# Substitutions in a minibinder against a carph-isopro domain-containing protein

The target is a carph-isopro domain-containing protein from Alphaproteobacteria.

Target sequence, possibly a single domain of the protein: MVRQSHIAQAPDMLSVFQKFDGIRPMAAKLGVPPSTVKSWHAKRFIPEWRRPAILAVAKDHGISLTEEEVVNVRPDAEAPAEDAAA

Starting binder sequence: SKKEEKKKEILEFGREFFKKNGIKDEKLFEEFLDEVLEIMESDEDFEEDDIDLGWARDKLEIFLEEKRRNA

All structures and binding effects here come from computed models of the complex, and none has been measured.

1. Does p.Glu65Ile, which replaces a glutamate in binder helix 3 that rests against the target's Phe45, favour binding or disfavour it? It is predicted to disfavour it, so the starting design remains the incumbent. The variant has no reliable placement on the target. Isoleucine might seem a natural partner for an aromatic ring, but glutamate's charge or flexibility may matter more here.

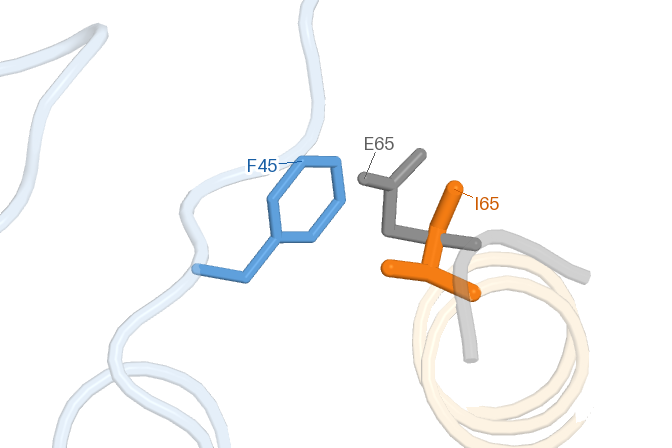
The p.Glu65Ile site beside target Phe45, with the old side chain in gray, the new one in orange and the target in blue. Dashes in these pictures mark polar contacts in a single prediction; a bond that most other predictions lack is treated as absent in the text.

2. The binder's loop residue Asp50 touches target Pro33 and hydrogen-bonds to Ser35. Its Asp58, in helix 3, lies against target Trp40, Pro47, Trp49 and Arg50, with a hydrogen bond to Trp49 and a salt bridge to Arg50. After p.Asp50Trp + p.Asp58Tyr, how well does this binder bind? Probably far less well than before. No dependable complex emerges. A bulky, neutral tyrosine cannot reproduce Asp58's salt bridge, though either substitution could be responsible.

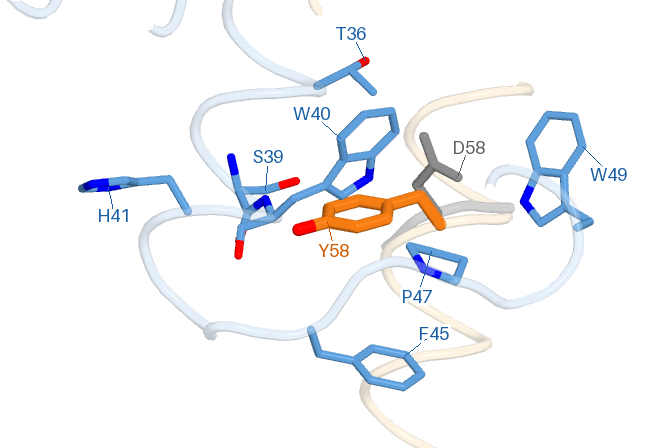
The p.Asp58Tyr substitution, overlaid on the earlier design's pose, among target Thr36, Ser39, Trp40, His41, Phe45, Pro47 and Trp49.

3. Binder Asp50 meets target Pro33 and Ser35, while Gly54 in binder helix 3 only grazes target Trp49 and Arg50. Should p.Asp50Glu + p.Gly54Asp be avoided? Not necessarily; the pair is predicted to be neutral, and the incumbent stays. Glu50 preserves the loop's contacts and Asp54 leans on target Trp49, but binder Asp58 loses touch with target Trp40. The gain and loss may cancel.

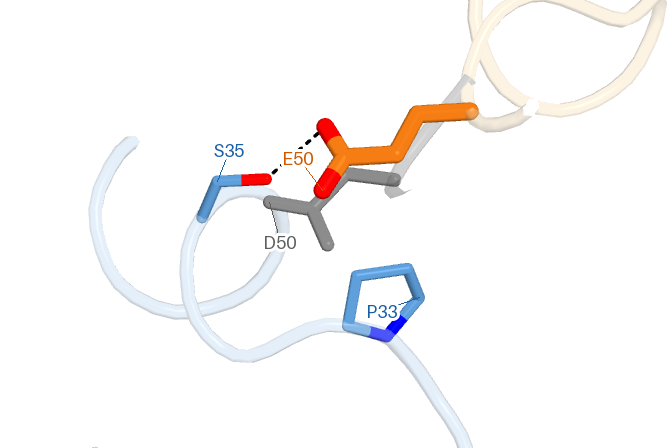
The p.Asp50Glu site with target Pro33 and Ser35.

4. Is p.Glu65Leu, at the binder position facing target Phe45, likely to strengthen binding? No, it probably weakens it. The modelled placement is too uncertain to show new contacts. Leucine suits a helix better than isoleucine does, so their shared decline suggests that the cost lies in losing glutamate.

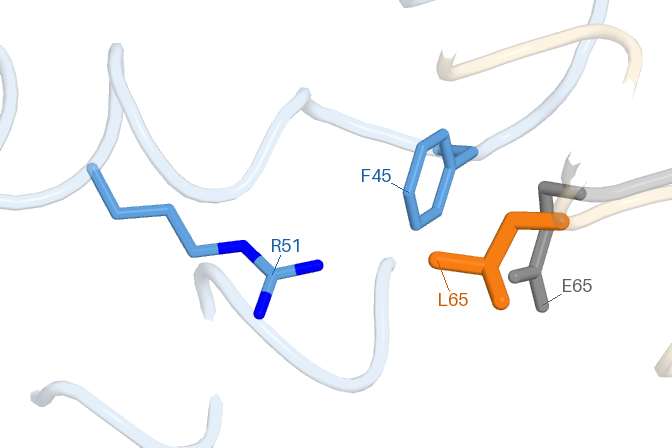
The p.Glu65Leu site with target Phe45 and Arg51.

5. Arg57 in binder helix 3 lies against target Trp49. If we introduce p.Arg57His, should we expect the binder to improve? Yes, improvement is expected, and this variant becomes the incumbent. His57 keeps the Trp49 contact, and binder Glu61 gains a hydrogen bond to the backbone of target Glu48. Meanwhile, binder Asp43 and Asp45 lose their salt bridges to target Lys38, and binder Trp55 its hydrogen bond to target Ser35. The compact ring may let the helix settle in a way that outweighs those losses.

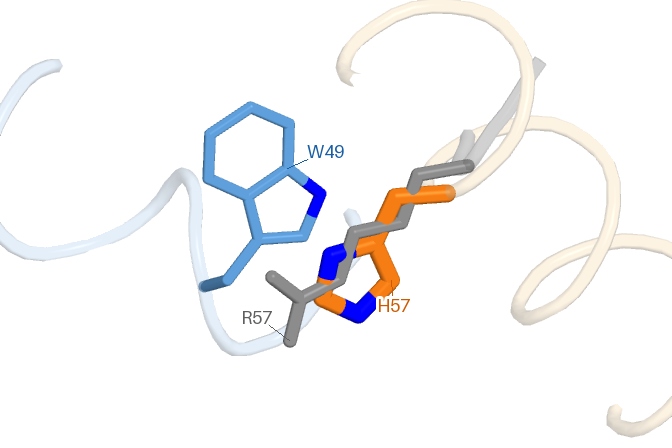
The p.Arg57His site with target Trp49.

6. Binder Asp50 now touches target Pro33, and binder Glu65 still meets target Phe45. Does p.Asp50Glu + p.Glu65Lys favour binding or disfavour it? It strongly disfavours it in the prediction, which yields no trustworthy arrangement of the chains. Glu50 is tolerated in variant 3, so suspicion falls on the charge reversal at position 65, although this pair does not isolate it.

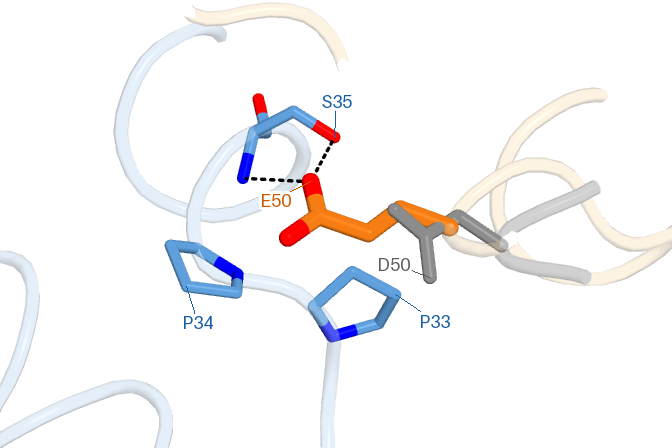
The p.Asp50Glu site with target Pro33, Pro34 and Ser35.

7. In binder helix 3, His57 contacts target Trp49, and Ile62 contacts target Ser39 and Lys43. After p.His57Gln + p.Ile62Glu, how well does this binder bind? Probably about as well as before, so neither substitution is kept. Gln57 still meets Trp49. Glu62 hydrogen-bonds to target Ser39 and Trp40, touches Phe45 and forms a salt bridge with Lys43, but binder Lys59 now sits near that same positive Lys43. Repulsion, or the cost of stripping water from a carboxylate, may offset the new bonds.

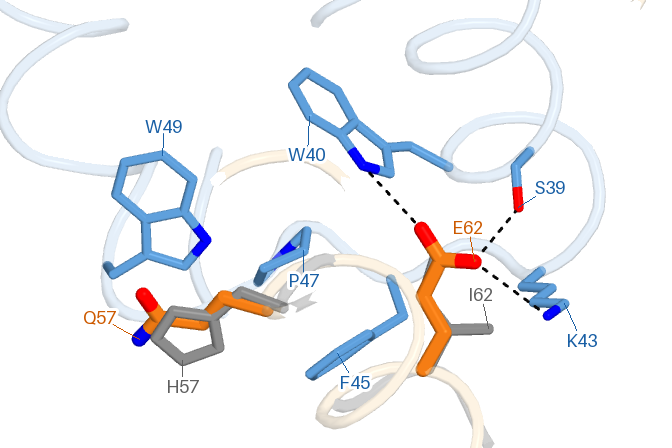
The p.His57Gln + p.Ile62Glu sites with target Ser39, Trp40, Lys43, Phe45, Pro47 and Trp49.

8. Phe46, in a binder loop, just brushes target Ser35. Should p.Phe46Tyr be avoided? No, it boosts predicted binding and joins His57 in the incumbent. Tyr46 makes fuller contact with Ser35. Its hydroxyl extends the ring and may suit this polar neighbour, although no hydrogen bond is evident.

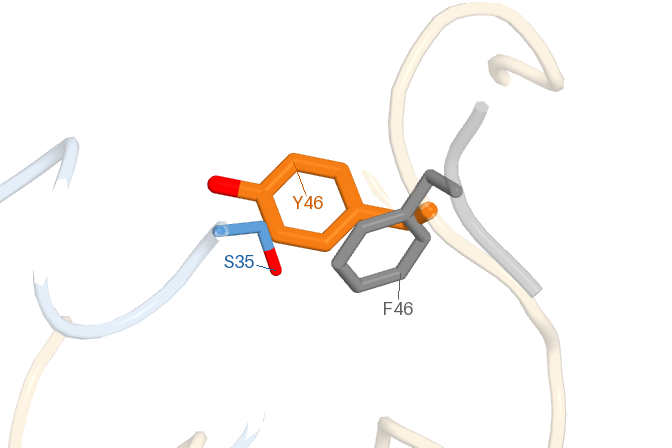
The p.Phe46Tyr site with target Ser35.

9. Glu61 in binder helix 3 rests on target Pro47 and Glu48 and hydrogen-bonds to the backbone of Glu48 and Trp49, despite Glu48's nearby negative charge. Is p.Glu61Asp likely to strengthen binding? No, it probably weakens it greatly. Asp61 retains only the Pro47 contact, while binder Ile62 picks up contact with target Ser39. Aspartate has the same charge but is one methylene shorter, apparently too short to reach the target backbone.

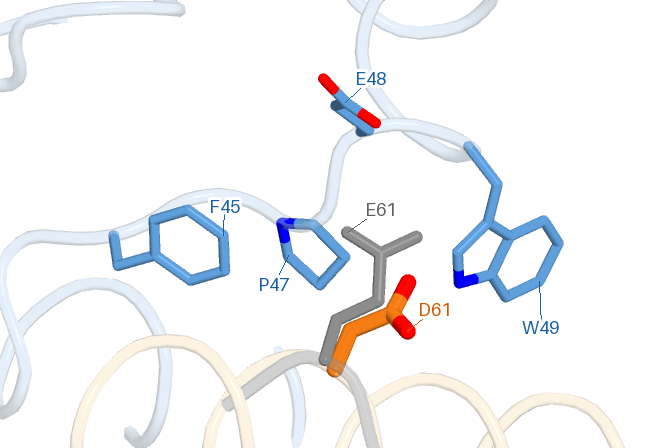
The p.Glu61Asp site with target Phe45, Pro47, Glu48 and Trp49.

10. Lys19 in binder helix 1 has no consistent contact with the target. If we introduce p.Lys19Arg, should we expect the binder to improve? No, expect no meaningful change; the incumbent stands. Arg19 likewise finds no lasting partner on the target, and exchanging positive residues away from the interface presumably alters little.

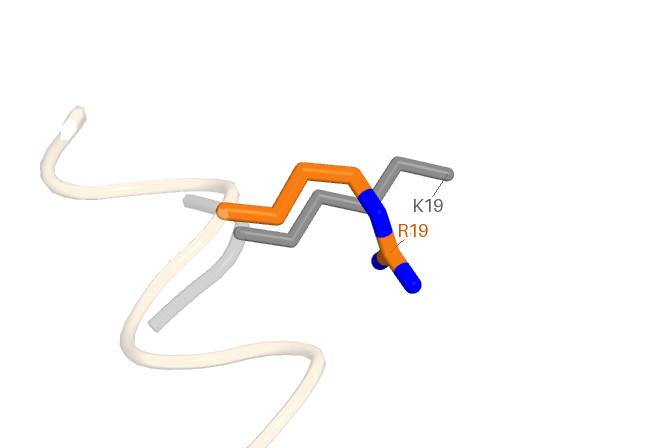
The p.Lys19Arg site, with no target residue near enough to draw.

11. Binder Glu61 holds the backbone of target Glu48 and Trp49, while Glu66, further along binder helix 3, forms a salt bridge with target Lys43. Does p.Glu61Ser + p.Glu66Lys favour binding or disfavour it? It is predicted to disfavour it heavily. The binder cannot be placed with confidence. Serine probably falls short of the backbone and lysine would repel Lys43, but their separate costs are unknown.

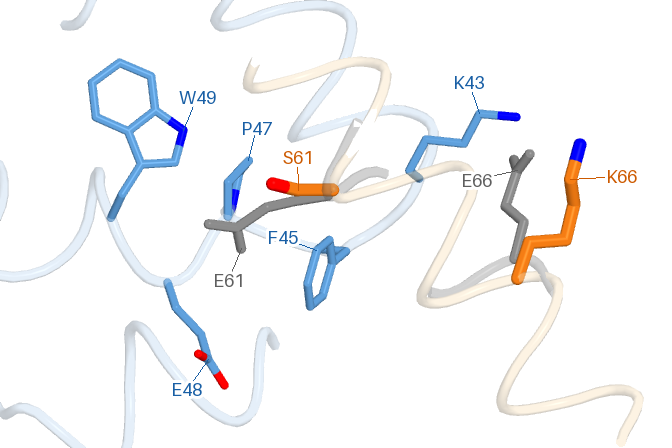
The p.Glu61Ser + p.Glu66Lys sites with target Lys43, Phe45, Pro47, Glu48 and Trp49.

12. Phe32 in binder helix 2 makes no sustained contact with the target. After p.Phe32Trp, how well does this binder bind? Probably better than before, and the substitution is carried forward. Trp32 does not engage the target steadily either, so contacts do not explain the gain. The larger ring might support the binder's own fold.

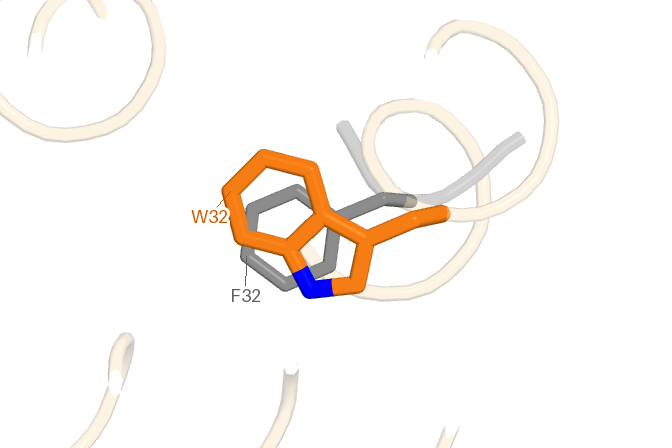
The p.Phe32Trp site, with no target residue within drawing range.

13. Binder Glu66 lies against target Lys43 and pairs with its charge. Should p.Glu66Arg be avoided? Yes, predicted binding drops. The packing and salt bridge disappear, leaving positive Arg66 close to positive Lys43. Turning attraction into repulsion is the likely cause.

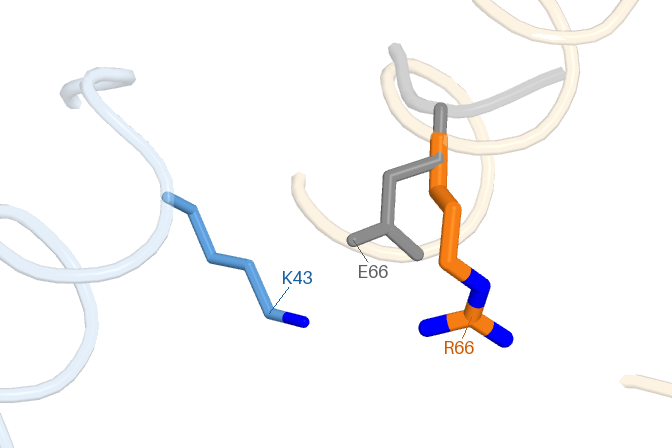
The p.Glu66Arg site with target Lys43.

14. Leu33 in binder helix 2 has no regular target partner, and binder Gly54 only skims target Trp49 and Arg50. Is p.Leu33Phe + p.Gly54Pro likely to strengthen binding? Yes, that is the prediction, and both enter the incumbent. Phe33 remains without a steady target contact, while Pro54 settles against Trp49. Binder Asp50 and Glu61 lose contact with target Pro33 and Phe45, respectively. Proline may stiffen the early part of helix 3 and offers Trp49 a nonpolar surface, unlike the aspartate in variant 3. Phe33 could also contribute through the fold, so neither earns sole credit.

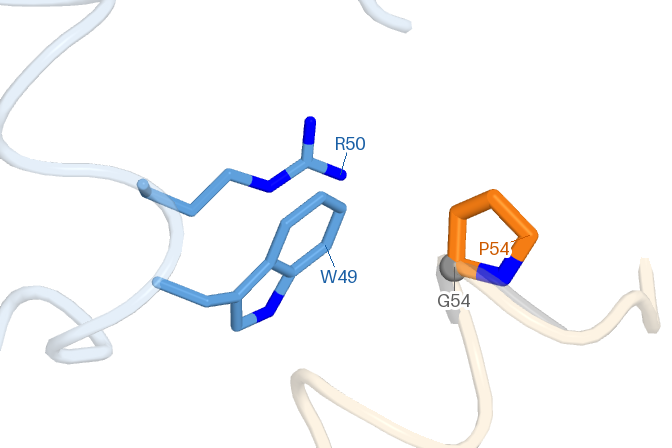
The p.Gly54Pro site with target Trp49 and Arg50.

15. Binder Glu61 now touches target Pro47 and Glu48 and hydrogen-bonds to the latter's backbone. If we introduce p.Glu61Tyr, should we expect the binder to improve? No, expect a steep decline. The models offer no convincing binding position. Tyrosine removes the like charge beside Glu48, but probably cannot reproduce glutamate's hydrogen-bond geometry.

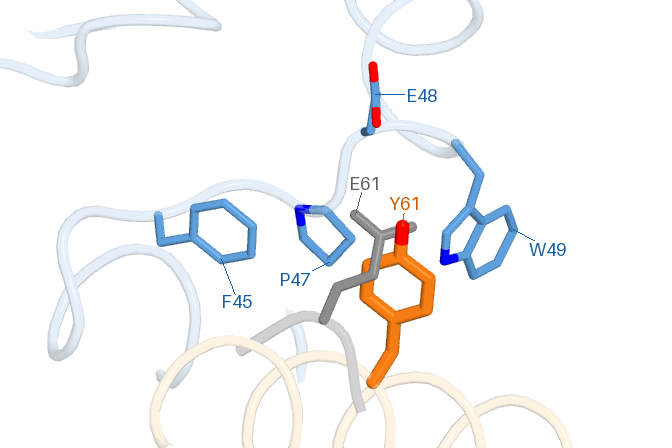
The p.Glu61Tyr site with target Phe45, Pro47, Glu48 and Trp49.

16. Does p.Glu61Trp, replacing the same binder glutamate against target Pro47 and Glu48, favour binding or disfavour it? It sharply disfavours it in the models. Trp61 lies against target Phe45, Pro47 and Glu48, binder Asp50 regains target Pro33, and binder Asp58 touches and hydrogen-bonds to target Trp40. Yet the bond to the Glu48 backbone is gone, and the added contacts apparently cannot replace it.

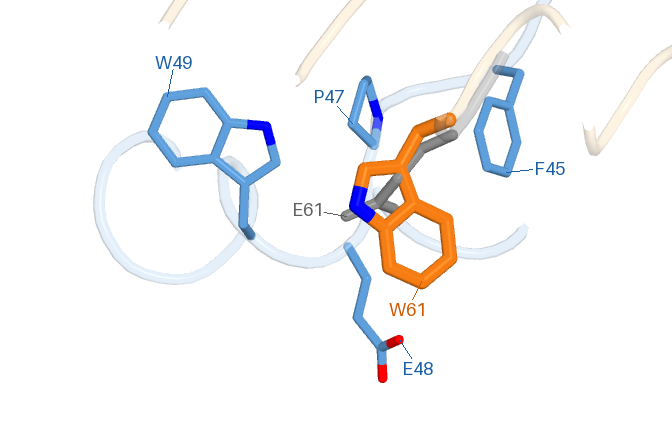
The p.Glu61Trp site with target Phe45, Pro47, Glu48 and Trp49.

17. In the present incumbent, Glu65 still rests on target Phe45. After p.Glu65Leu in this setting, how well does the binder bind? Probably less well than before, so glutamate stays. Leu65 keeps the Phe45 contact and binder Glu61 also reaches that ring, but binder Arg69 loses its hydrogen bond to the backbone of target Arg44. Glu65 may position Arg69, one helical turn away, which would also fit the declines in variants with isoleucine or lysine here.

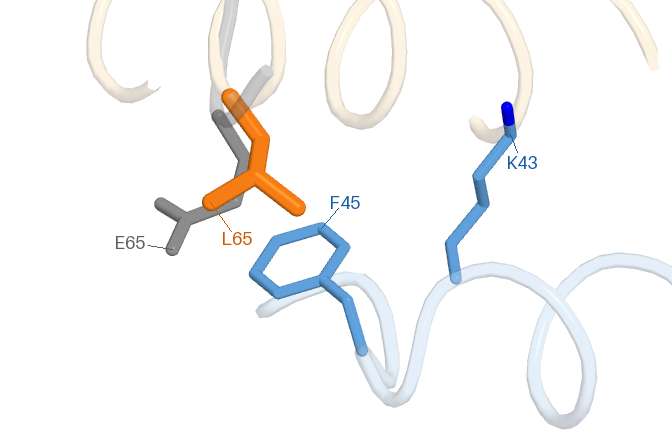
The p.Glu65Leu site with target Lys43 and Phe45.

The best design overall carries p.Phe32Trp + p.Leu33Phe + p.Phe46Tyr + p.Gly54Pro + p.Arg57His. It is predicted to bind far better than the starting design, with a confidently modelled interface.

Final binder sequence: SKKEEKKKEILEFGREFFKKNGIKDEKLFEEWFDEVLEIMESDEDYEEDDIDLPWAHDKLEIFLEEKRRNA

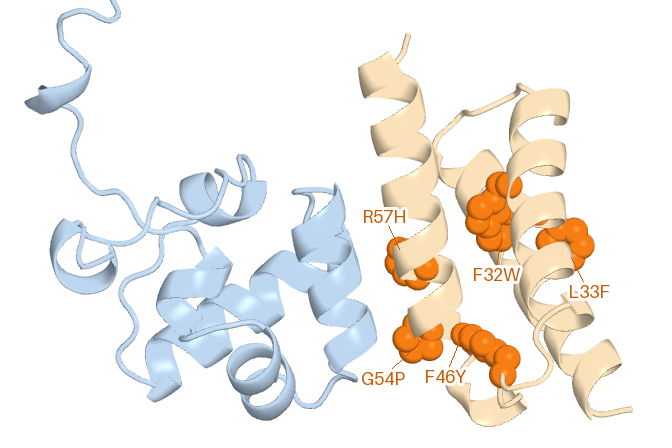
The whole final complex, with the target in pale blue, the binder in pale orange and the side chains that differ from the start as orange spheres.

The predictions favour a binder that presents helix 3 to the target stretch from Lys43 to Arg50. Binder position 61 is especially demanding: it wants glutamate, apparently to reach the backbone of target Glu48, and both shorter and aromatic replacements fare much worse. Glutamate is also preferred at position 66, opposite target Lys43, and at 65, against target Phe45, where it may help binder Arg69 bond to the backbone of target Lys43 and Arg44. Binder Asp58 supplies a hydrogen bond to target Trp49 and a salt bridge to Arg50, although it is never changed alone.

Around these polar contacts, the models favour the compact rings of binder His57 and, with less certainty, Pro54 against target Trp49. Binder Ile62 covers target Lys43 and Phe45, and glutamate is tolerated in its place when paired with Gln57. Beyond the main interface, the binder's Tyr46 and Trp32 are favoured, as is Phe33 in company with Pro54. The predictions argue against positive charge at position 66 and probably 65, against isoleucine or leucine at 65, against bulky aromatics at 50 and 58 together, and against trading a bond to the target backbone for extra hydrophobic contact.